# Side-chain requirements of a helical minibinder against RecX

The site on the regulatory protein RecX from a Prevotellaceae bacterium posed a mixed chemical problem. A binder had to cover an alanine-rich surface that offered little to grip, while accommodating the aromatic, polar and charged side chains around it.

RecX sequence: MKSNDFESLYRRAGAYCARRETCRGDLEKKFRAADIDPDLIDRVLQRLEDEKFIDEQRYARAFVHDKAAFARWGRIKIRNALRLKGISRENIAIALEEEIDEKTYRQTLRDLLAAKLRTLKFDPSDRRATYLAAQKLARFAASRGFEAEAVFSEIDHLSAL

Starting binder: MSSEIKEIVRKLFEIAYEAFQESLERAAGGEEDEAEALEMFDKDLSLVIKVLLELEQEEEEEE

Folding the sequences together gives this model.
């Protein structure tokens, strides 16, 4: 049986934070889903922040690193996801700047575009088929959240096209 | 071969990209708003392609 008083909730939330990096927004959602009193939620979250169990910038950096390196997301998608979690615009910008290596980012994008293009079977002499292939490539890059300048730059570097 | 597809992608991205980004910047929501923005982007690209094909057909008929 779980108690919802401050000390019990704080200890359980602290243990959760020790196992995984989380943010205020995500924890708040969990507490609200458990129908916990909003004033209690605010007090627990503030204590966790004061003691650095949660840290907005630390979370944002970990998120950016994970999504850019392993999910292979572009900056636009990463930024939007962090905004939805309640991370400040300033901390998002810092995390994107510090955690994304531009050369690695551009190589990831080039690899993704090349792989996607290889899946598109079309007759290059057929104008309509070529436009439809281009649409699929553009939609793919947009869905992964890459900015237009990066996409255009890396398309220029694709070989055999 | 690749030159044509690169130019088409650039044109489509340039025409539609600001609208897509503006839609995301104004949206407050999560996955649903992103899906709507991407759907609108795809529709914009389809329209651009339709226009490009029509213009190319008109040029060929004039020759």

The binder had 63 residues and two helices; every residue cited with a number above 63 belongs to RecX. All structures and outcomes came from computer prediction, with nothing measured experimentally. Each variant was made from and compared with the reference, the best design up to that point, and mutations were kept only where stated.

## 1. Ile49 to Thr

Binder Ile49, in helix 2, lay against RecX Tyr131 and Gln135. Threonine was predicted to diminish binding. It reached only Tyr131, and the Asp42–Gln135 hydrogen bond and Arg10–Asp156 salt bridge disappeared. The smaller, more polar side chain probably filled this space less well.

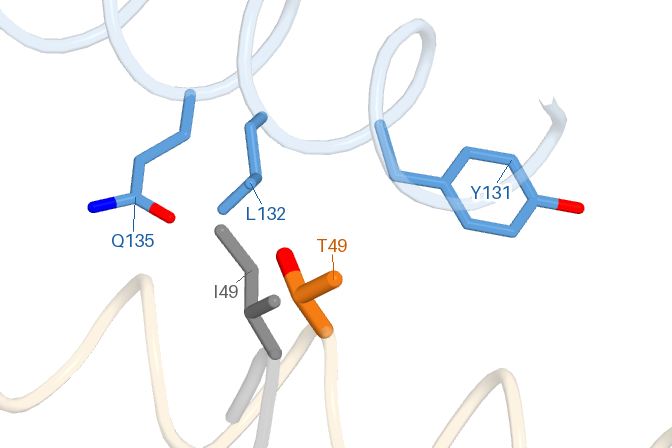
Ile49 to Thr, with the old side chain gray, the new one orange, and RecX Tyr131, Leu132 and Gln135 blue. Dashes in these pictures mark polar contacts in a single prediction; the discussion ignores those that don't recur across predictions.

## 2. Ile8 to Val, Gly29 to Leu and Leu53 to Gln

Ile8 in helix 1 touched RecX Tyr131 and Ala134, loop residue Gly29 grazed Leu84, and Leu53 in helix 2 met Arg127, Arg128 and Tyr131. Together, the mutations were predicted to destabilize the complex severely. No reliable pose emerged. Reduced nonpolar coverage of Tyr131 may have contributed, as may lost loop flexibility.

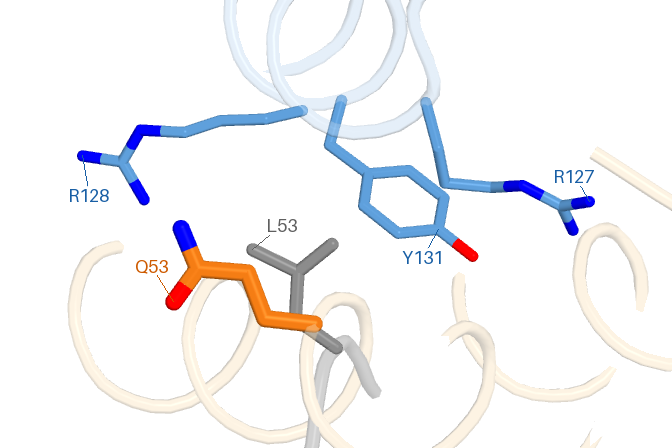
Leu53 to Gln beside RecX Arg127, Arg128 and Tyr131.

## 3. Met1 to Phe, Glu4 to Leu and Asp42 to Asn

The terminal Met1 touched RecX Pro124, and Glu4 in helix 1 brushed Pro124 and Arg127. Asp42 in helix 2 hydrogen-bonded to Gln135 and contacted Arg139. This set was predicted to diminish binding greatly. The binder could not be placed with confidence; removing acids near two target arginines was one possible cause.

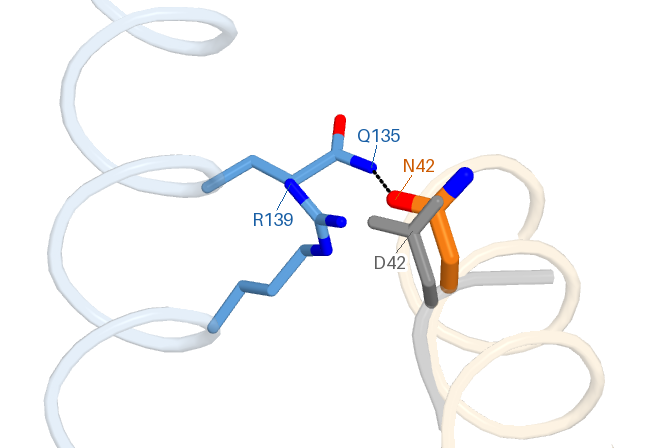
Asp42 to Asn with RecX Gln135 and Arg139.

## 4. Tyr17 to Val, Glu34 to Leu and Phe41 to Leu

Tyr17 in helix 1 contacted RecX Ile76, Glu147 and Ala148. In helix 2, Glu34 paired with Lys77 and hydrogen-bonded to Asn80, while Phe41 covered Ala142. The combination was predicted to destabilize the complex markedly. Its geometry was uncertain, perhaps because two aromatic rings and a salt bridge were removed at once.

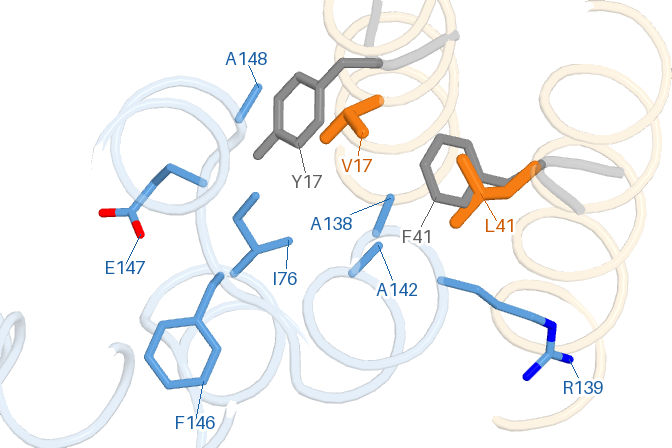
Tyr17 to Val and Phe41 to Leu near RecX Ile76, Ala142, Glu147 and Ala148.

## 5. Leu12 to Phe

Leu12, in helix 1, rested on RecX Ala134. Phenylalanine was predicted to diminish binding sharply, and gave no dependable pose. A rigid ring may have been too bulky where the helices approached closely.

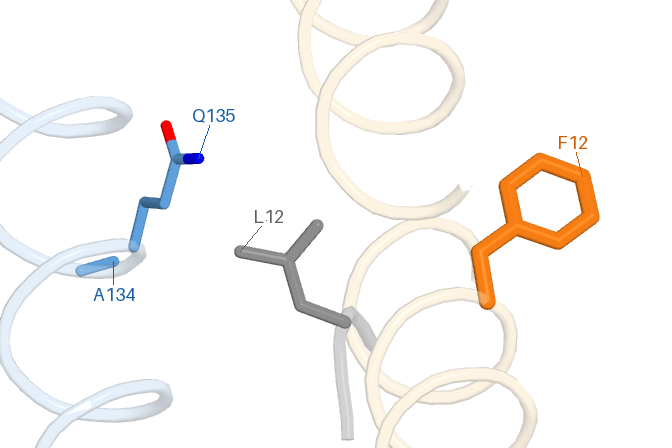
Leu12 to Phe beside RecX Ala134 and Gln135.

## 6. Arg10 to Lys

Arg10, in helix 1, lay against RecX Phe152 and formed a salt bridge with Asp156. Lysine was predicted to boost binding, and this variant became the reference. Lys10 kept both interactions and also touched Ile155, suggesting that its slimmer chain fitted the nonpolar patch better while still reaching the acid.

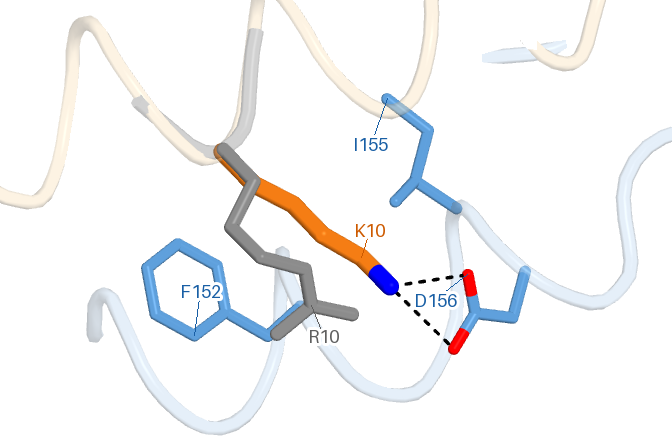
Arg10 to Lys with RecX Phe152, Ile155 and Asp156.

## 7. Gln21 to Arg

Gln21, in helix 1, contacted RecX Ile76. Arginine was predicted to destabilize the complex greatly. No trustworthy contacts could be assigned, but a positive charge probably suited neither nonpolar Ile76 nor the neighbouring Arg79.

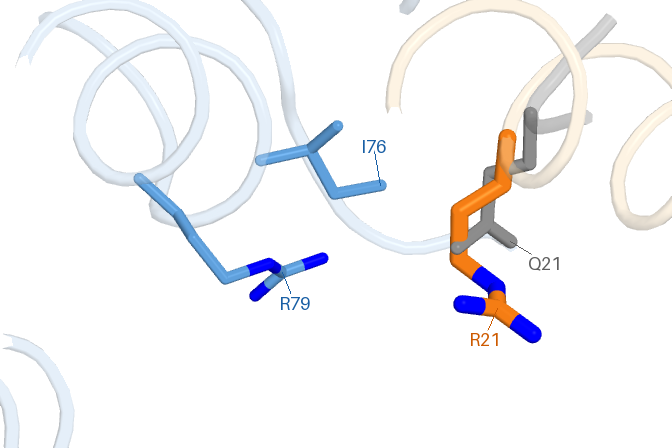
Gln21 to Arg near RecX Ile76 and Arg79.

## 8. Val9 to His

Val9, in helix 1, sat among RecX Ala134, Leu137 and Ile155. Histidine was predicted to diminish binding. The binder shifted, bringing His9 against Tyr131 and Phe152; binder Lys10 and Glu34 lost their salt bridges, while Lys6 and Glu25 formed new ones. The nonpolar pocket apparently could not accept a larger, polar ring.

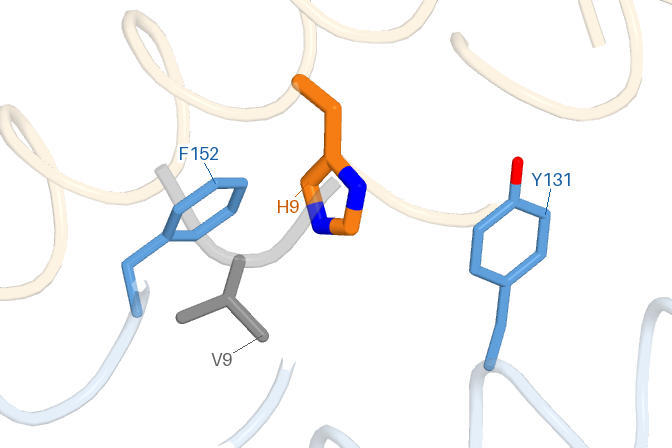
Val9 to His with RecX Tyr131 and Phe152.

## 9. Glu25 to Asp, Ser46 to Tyr and Glu56 to Leu

The backbone of Glu25, in helix 1, hydrogen-bonded to RecX Arg83. In helix 2, Ser46 hydrogen-bonded to Gln135, and Glu56 made polar contacts with Arg127 and Tyr131. Changing all three was predicted to diminish binding substantially, leaving the pose unresolved. Crowding at position 46 or lost polar interactions could have been responsible.

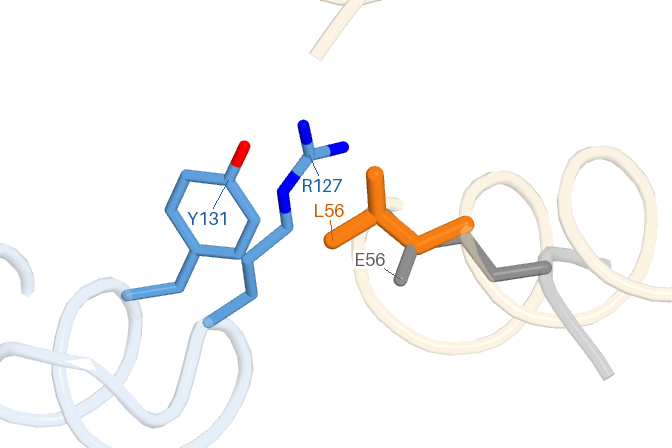
Glu56 to Leu beside RecX Arg127 and Tyr131.

## 10. Gln21 to Ile, Glu34 to Tyr and Glu56 to His

Gln21 touched RecX Ile76, Glu34 paired with Lys77, and Glu56 paired with Arg127 while hydrogen-bonding to Tyr131. These mutations were predicted to stabilize the complex, and all three joined Lys10 in the reference.

Ile21 retained the Ile76 contact. Tyr34 exchanged the salt bridge for packing against Ile76, Lys77, Asn80 and Ser143, plus a hydrogen bond to the Ala142 backbone. His56 hydrogen-bonded to Arg127. Elsewhere, binder Gly30 gained backbone hydrogen bonding to Asn80 and Phe13 reached Ala141, although Tyr17 lost contacts with Ala142 and the Phe146 backbone. Better coverage around Ile76 plausibly helped, but no mutation was tested alone.

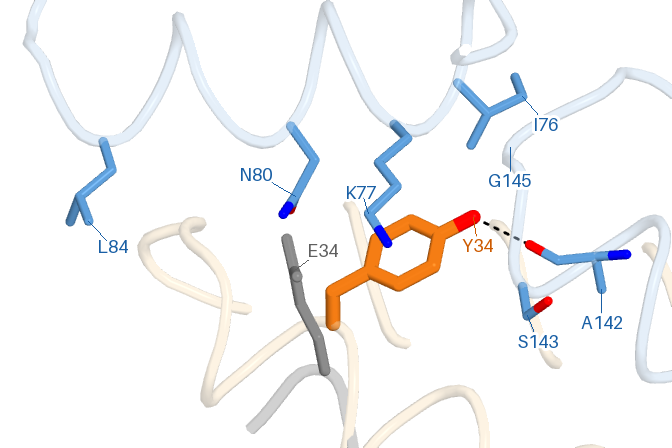
Glu34 to Tyr among RecX Ile76, Lys77, Asn80, Ala142 and Ser143.

## 11. Ala28 to Val

Ala28, in the connecting loop, made only glancing contact with RecX Arg83 and Leu84. Valine was predicted to destabilize the complex severely. No convincing placement was found; its branched side chain may have strained the turn.

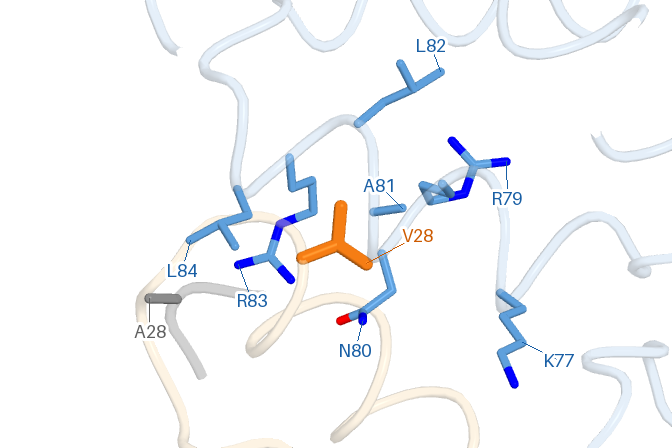
Ala28 to Val near RecX Asn80, Arg83 and Leu84.

## 12. Tyr17 to Val

In the current reference, Tyr17 lay against RecX Glu147 and Ala148. On its own, valine was predicted to diminish binding greatly. The binder adopted a different pose, with Val17 against Ile76 and Ala142, suggesting that the long aromatic side chain had helped set its orientation.

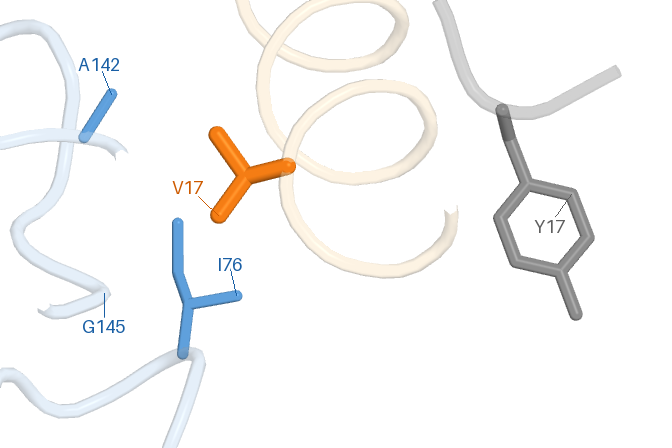
Tyr17 to Val with RecX Ile76, Ala142 and Gly145.

## 13. Glu60 to Asp

Glu60, near the end of helix 2, had no persistent contact with RecX. Aspartate was predicted to leave binding essentially unchanged and was not kept. It likewise found no steady partner, which probably explained the tolerance, although the distant Glu4–Arg127 salt bridge was lost.

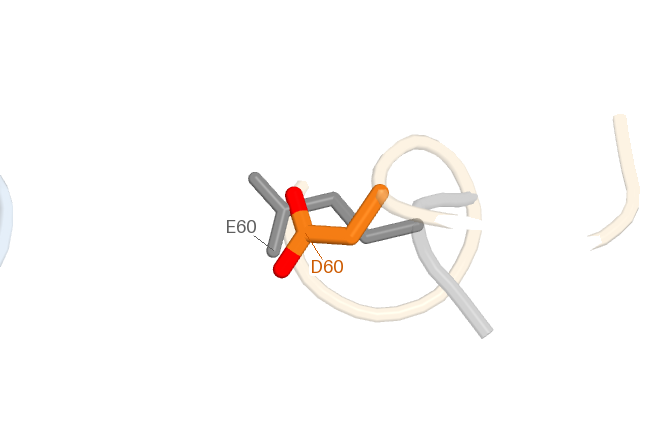
Glu60 to Asp, with no RecX residue close enough to be drawn.

## 14. Leu52 to Ala

Leu52, in helix 2, leaned on RecX Tyr131. Truncation to alanine was predicted to destabilize the complex strongly, and no pose could be trusted. A methyl group was probably too short to cover the target's ring.

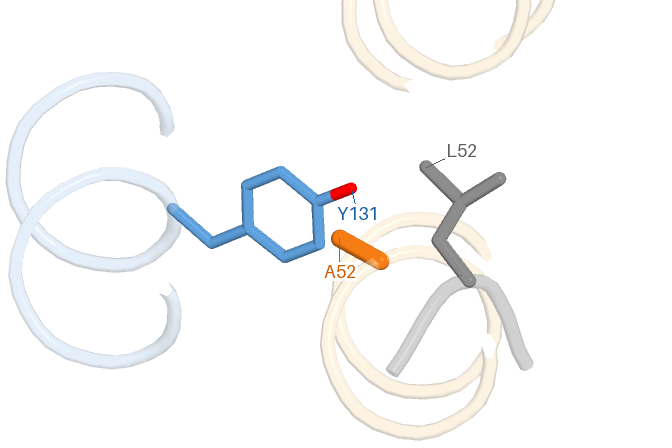
Leu52 to Ala beside RecX Tyr131.

## 15. Leu38 to Tyr

Leu38, in helix 2, covered RecX Ala142 and Ser143. Tyrosine was predicted to diminish binding sharply. It retained only Ser143, and despite added packing by binder Met1 and Leu45, the Glu25–Arg83 and Gly30–Asn80 backbone hydrogen bonds were lost. The larger ring may have displaced the nearby turn.

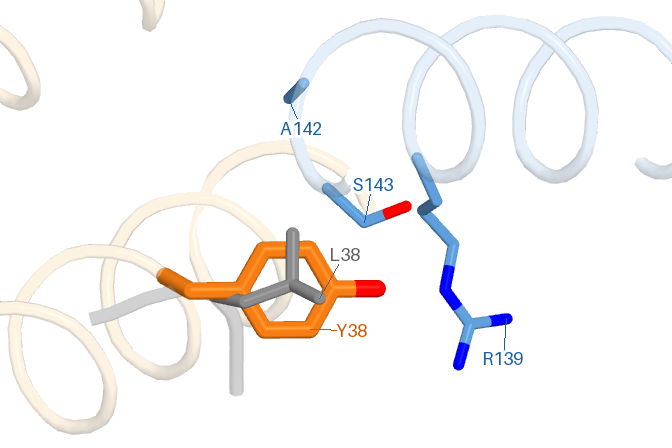
Leu38 to Tyr with RecX Arg139, Ala142 and Ser143.

## 16. Lys10 to Arg, Leu38 to Tyr and Ile49 to Thr

Lys10 contacted RecX Phe152, Ile155 and Asp156; Leu38 met Ala142 and Ser143; and Ile49 touched Tyr131 and Gln135. The triple mutation was predicted to destabilize the complex greatly, with no reliable geometry. Each incoming residue had been less favorable in a separate comparison, so their penalties probably accumulated.

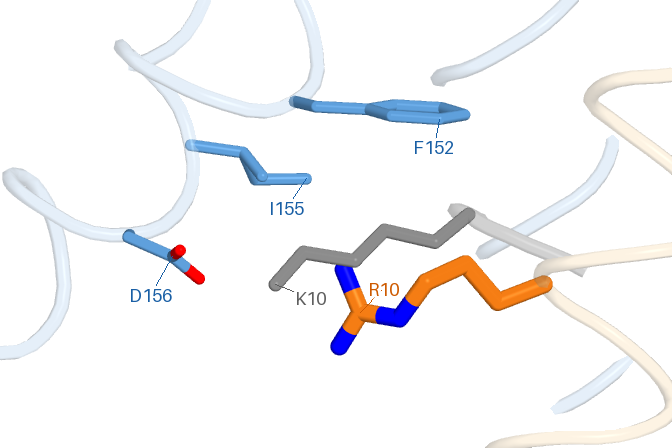
Lys10 to Arg near RecX Phe152, Ile155 and Asp156.

## 17. Leu24 to Phe

Leu24, late in helix 1, hydrogen-bonded through its backbone to RecX Arg83. The mutation was predicted to diminish binding markedly. Phe24 reached Ile76 and Asn80, and binder Tyr17 and Tyr34 gained hydrogen bonds. However, positions 24, 25 and 27 lost their bonds to Arg83, as did Gly30 to the Asn80 backbone. Accommodating the ring probably unseated the turn.

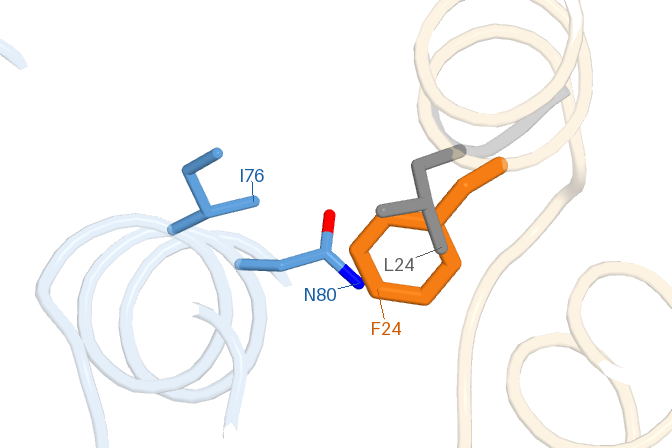
Leu24 to Phe beside RecX Ile76 and Asn80.

## 18. Ile49 to Leu

Ile49 still rested against RecX Tyr131 and Gln135. Its isomer leucine was predicted to destabilize the complex strongly. Leu49 kept both contacts and added Leu132, but the Tyr34–Ile76 and Leu53–Arg127 packing was lost, along with the bond between the Gly30 and Asn80 backbones. As threonine also fared poorly, isoleucine's shape seemed to matter, although the local contacts did not explain so large a penalty.

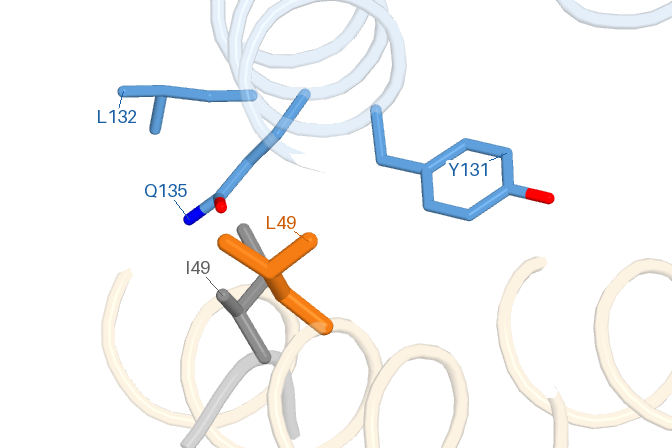
Ile49 to Leu with RecX Tyr131, Leu132 and Gln135.

## The resulting design and the preferences of RecX

The best design was variant 10, carrying Arg10 to Lys, Gln21 to Ile, Glu34 to Tyr and Glu56 to His. Together these were predicted to boost binding greatly over the start, with a confidently modelled interface.

Final binder: MSSEIKEIVKKLFEIAYEAFIESLERAAGGEEDYAEALEMFDKDLSLVIKVLLELHQEEEEEE

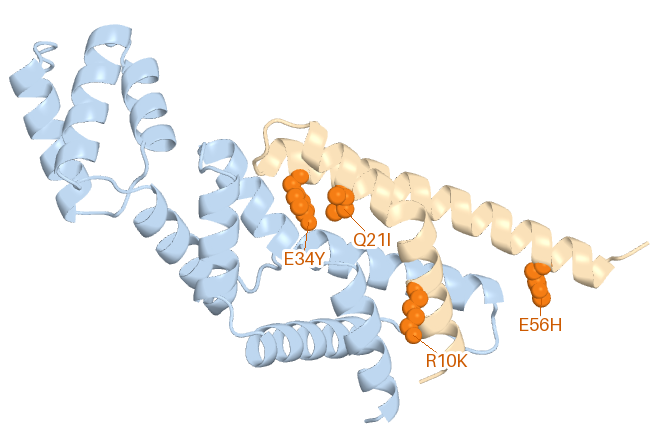
The whole final complex, with RecX pale blue, the binder pale orange, and side chains differing from the start as orange spheres.

The predictions favored closely fitted nonpolar side chains: compact Val9 and aliphatic Leu12 against RecX Ala134, Leu38 over Ala142, and Ile49 and Leu52 against Tyr131. They also favored a large aromatic residue at binder position 17, and lysine over arginine at position 10, opposite Asp156. Ile21, Tyr34 and His56 were supported only as a set. Binder Phe13 covered the patch around Ala138 and Phe152, and Asp42 and Ser46 hydrogen-bonded to Gln135, but none of these was varied alone.

The predictions disfavored added bulk at binder positions 9, 12, 24, 28 and 38, smaller side chains at 17 and 52, threonine or leucine at 49, and arginine at 21. They tended to favor keeping the binder's turn hydrogen-bonded to RecX Asn80 and Arg83, since variants that lost some of these bonds fared worse even when they gained contacts elsewhere.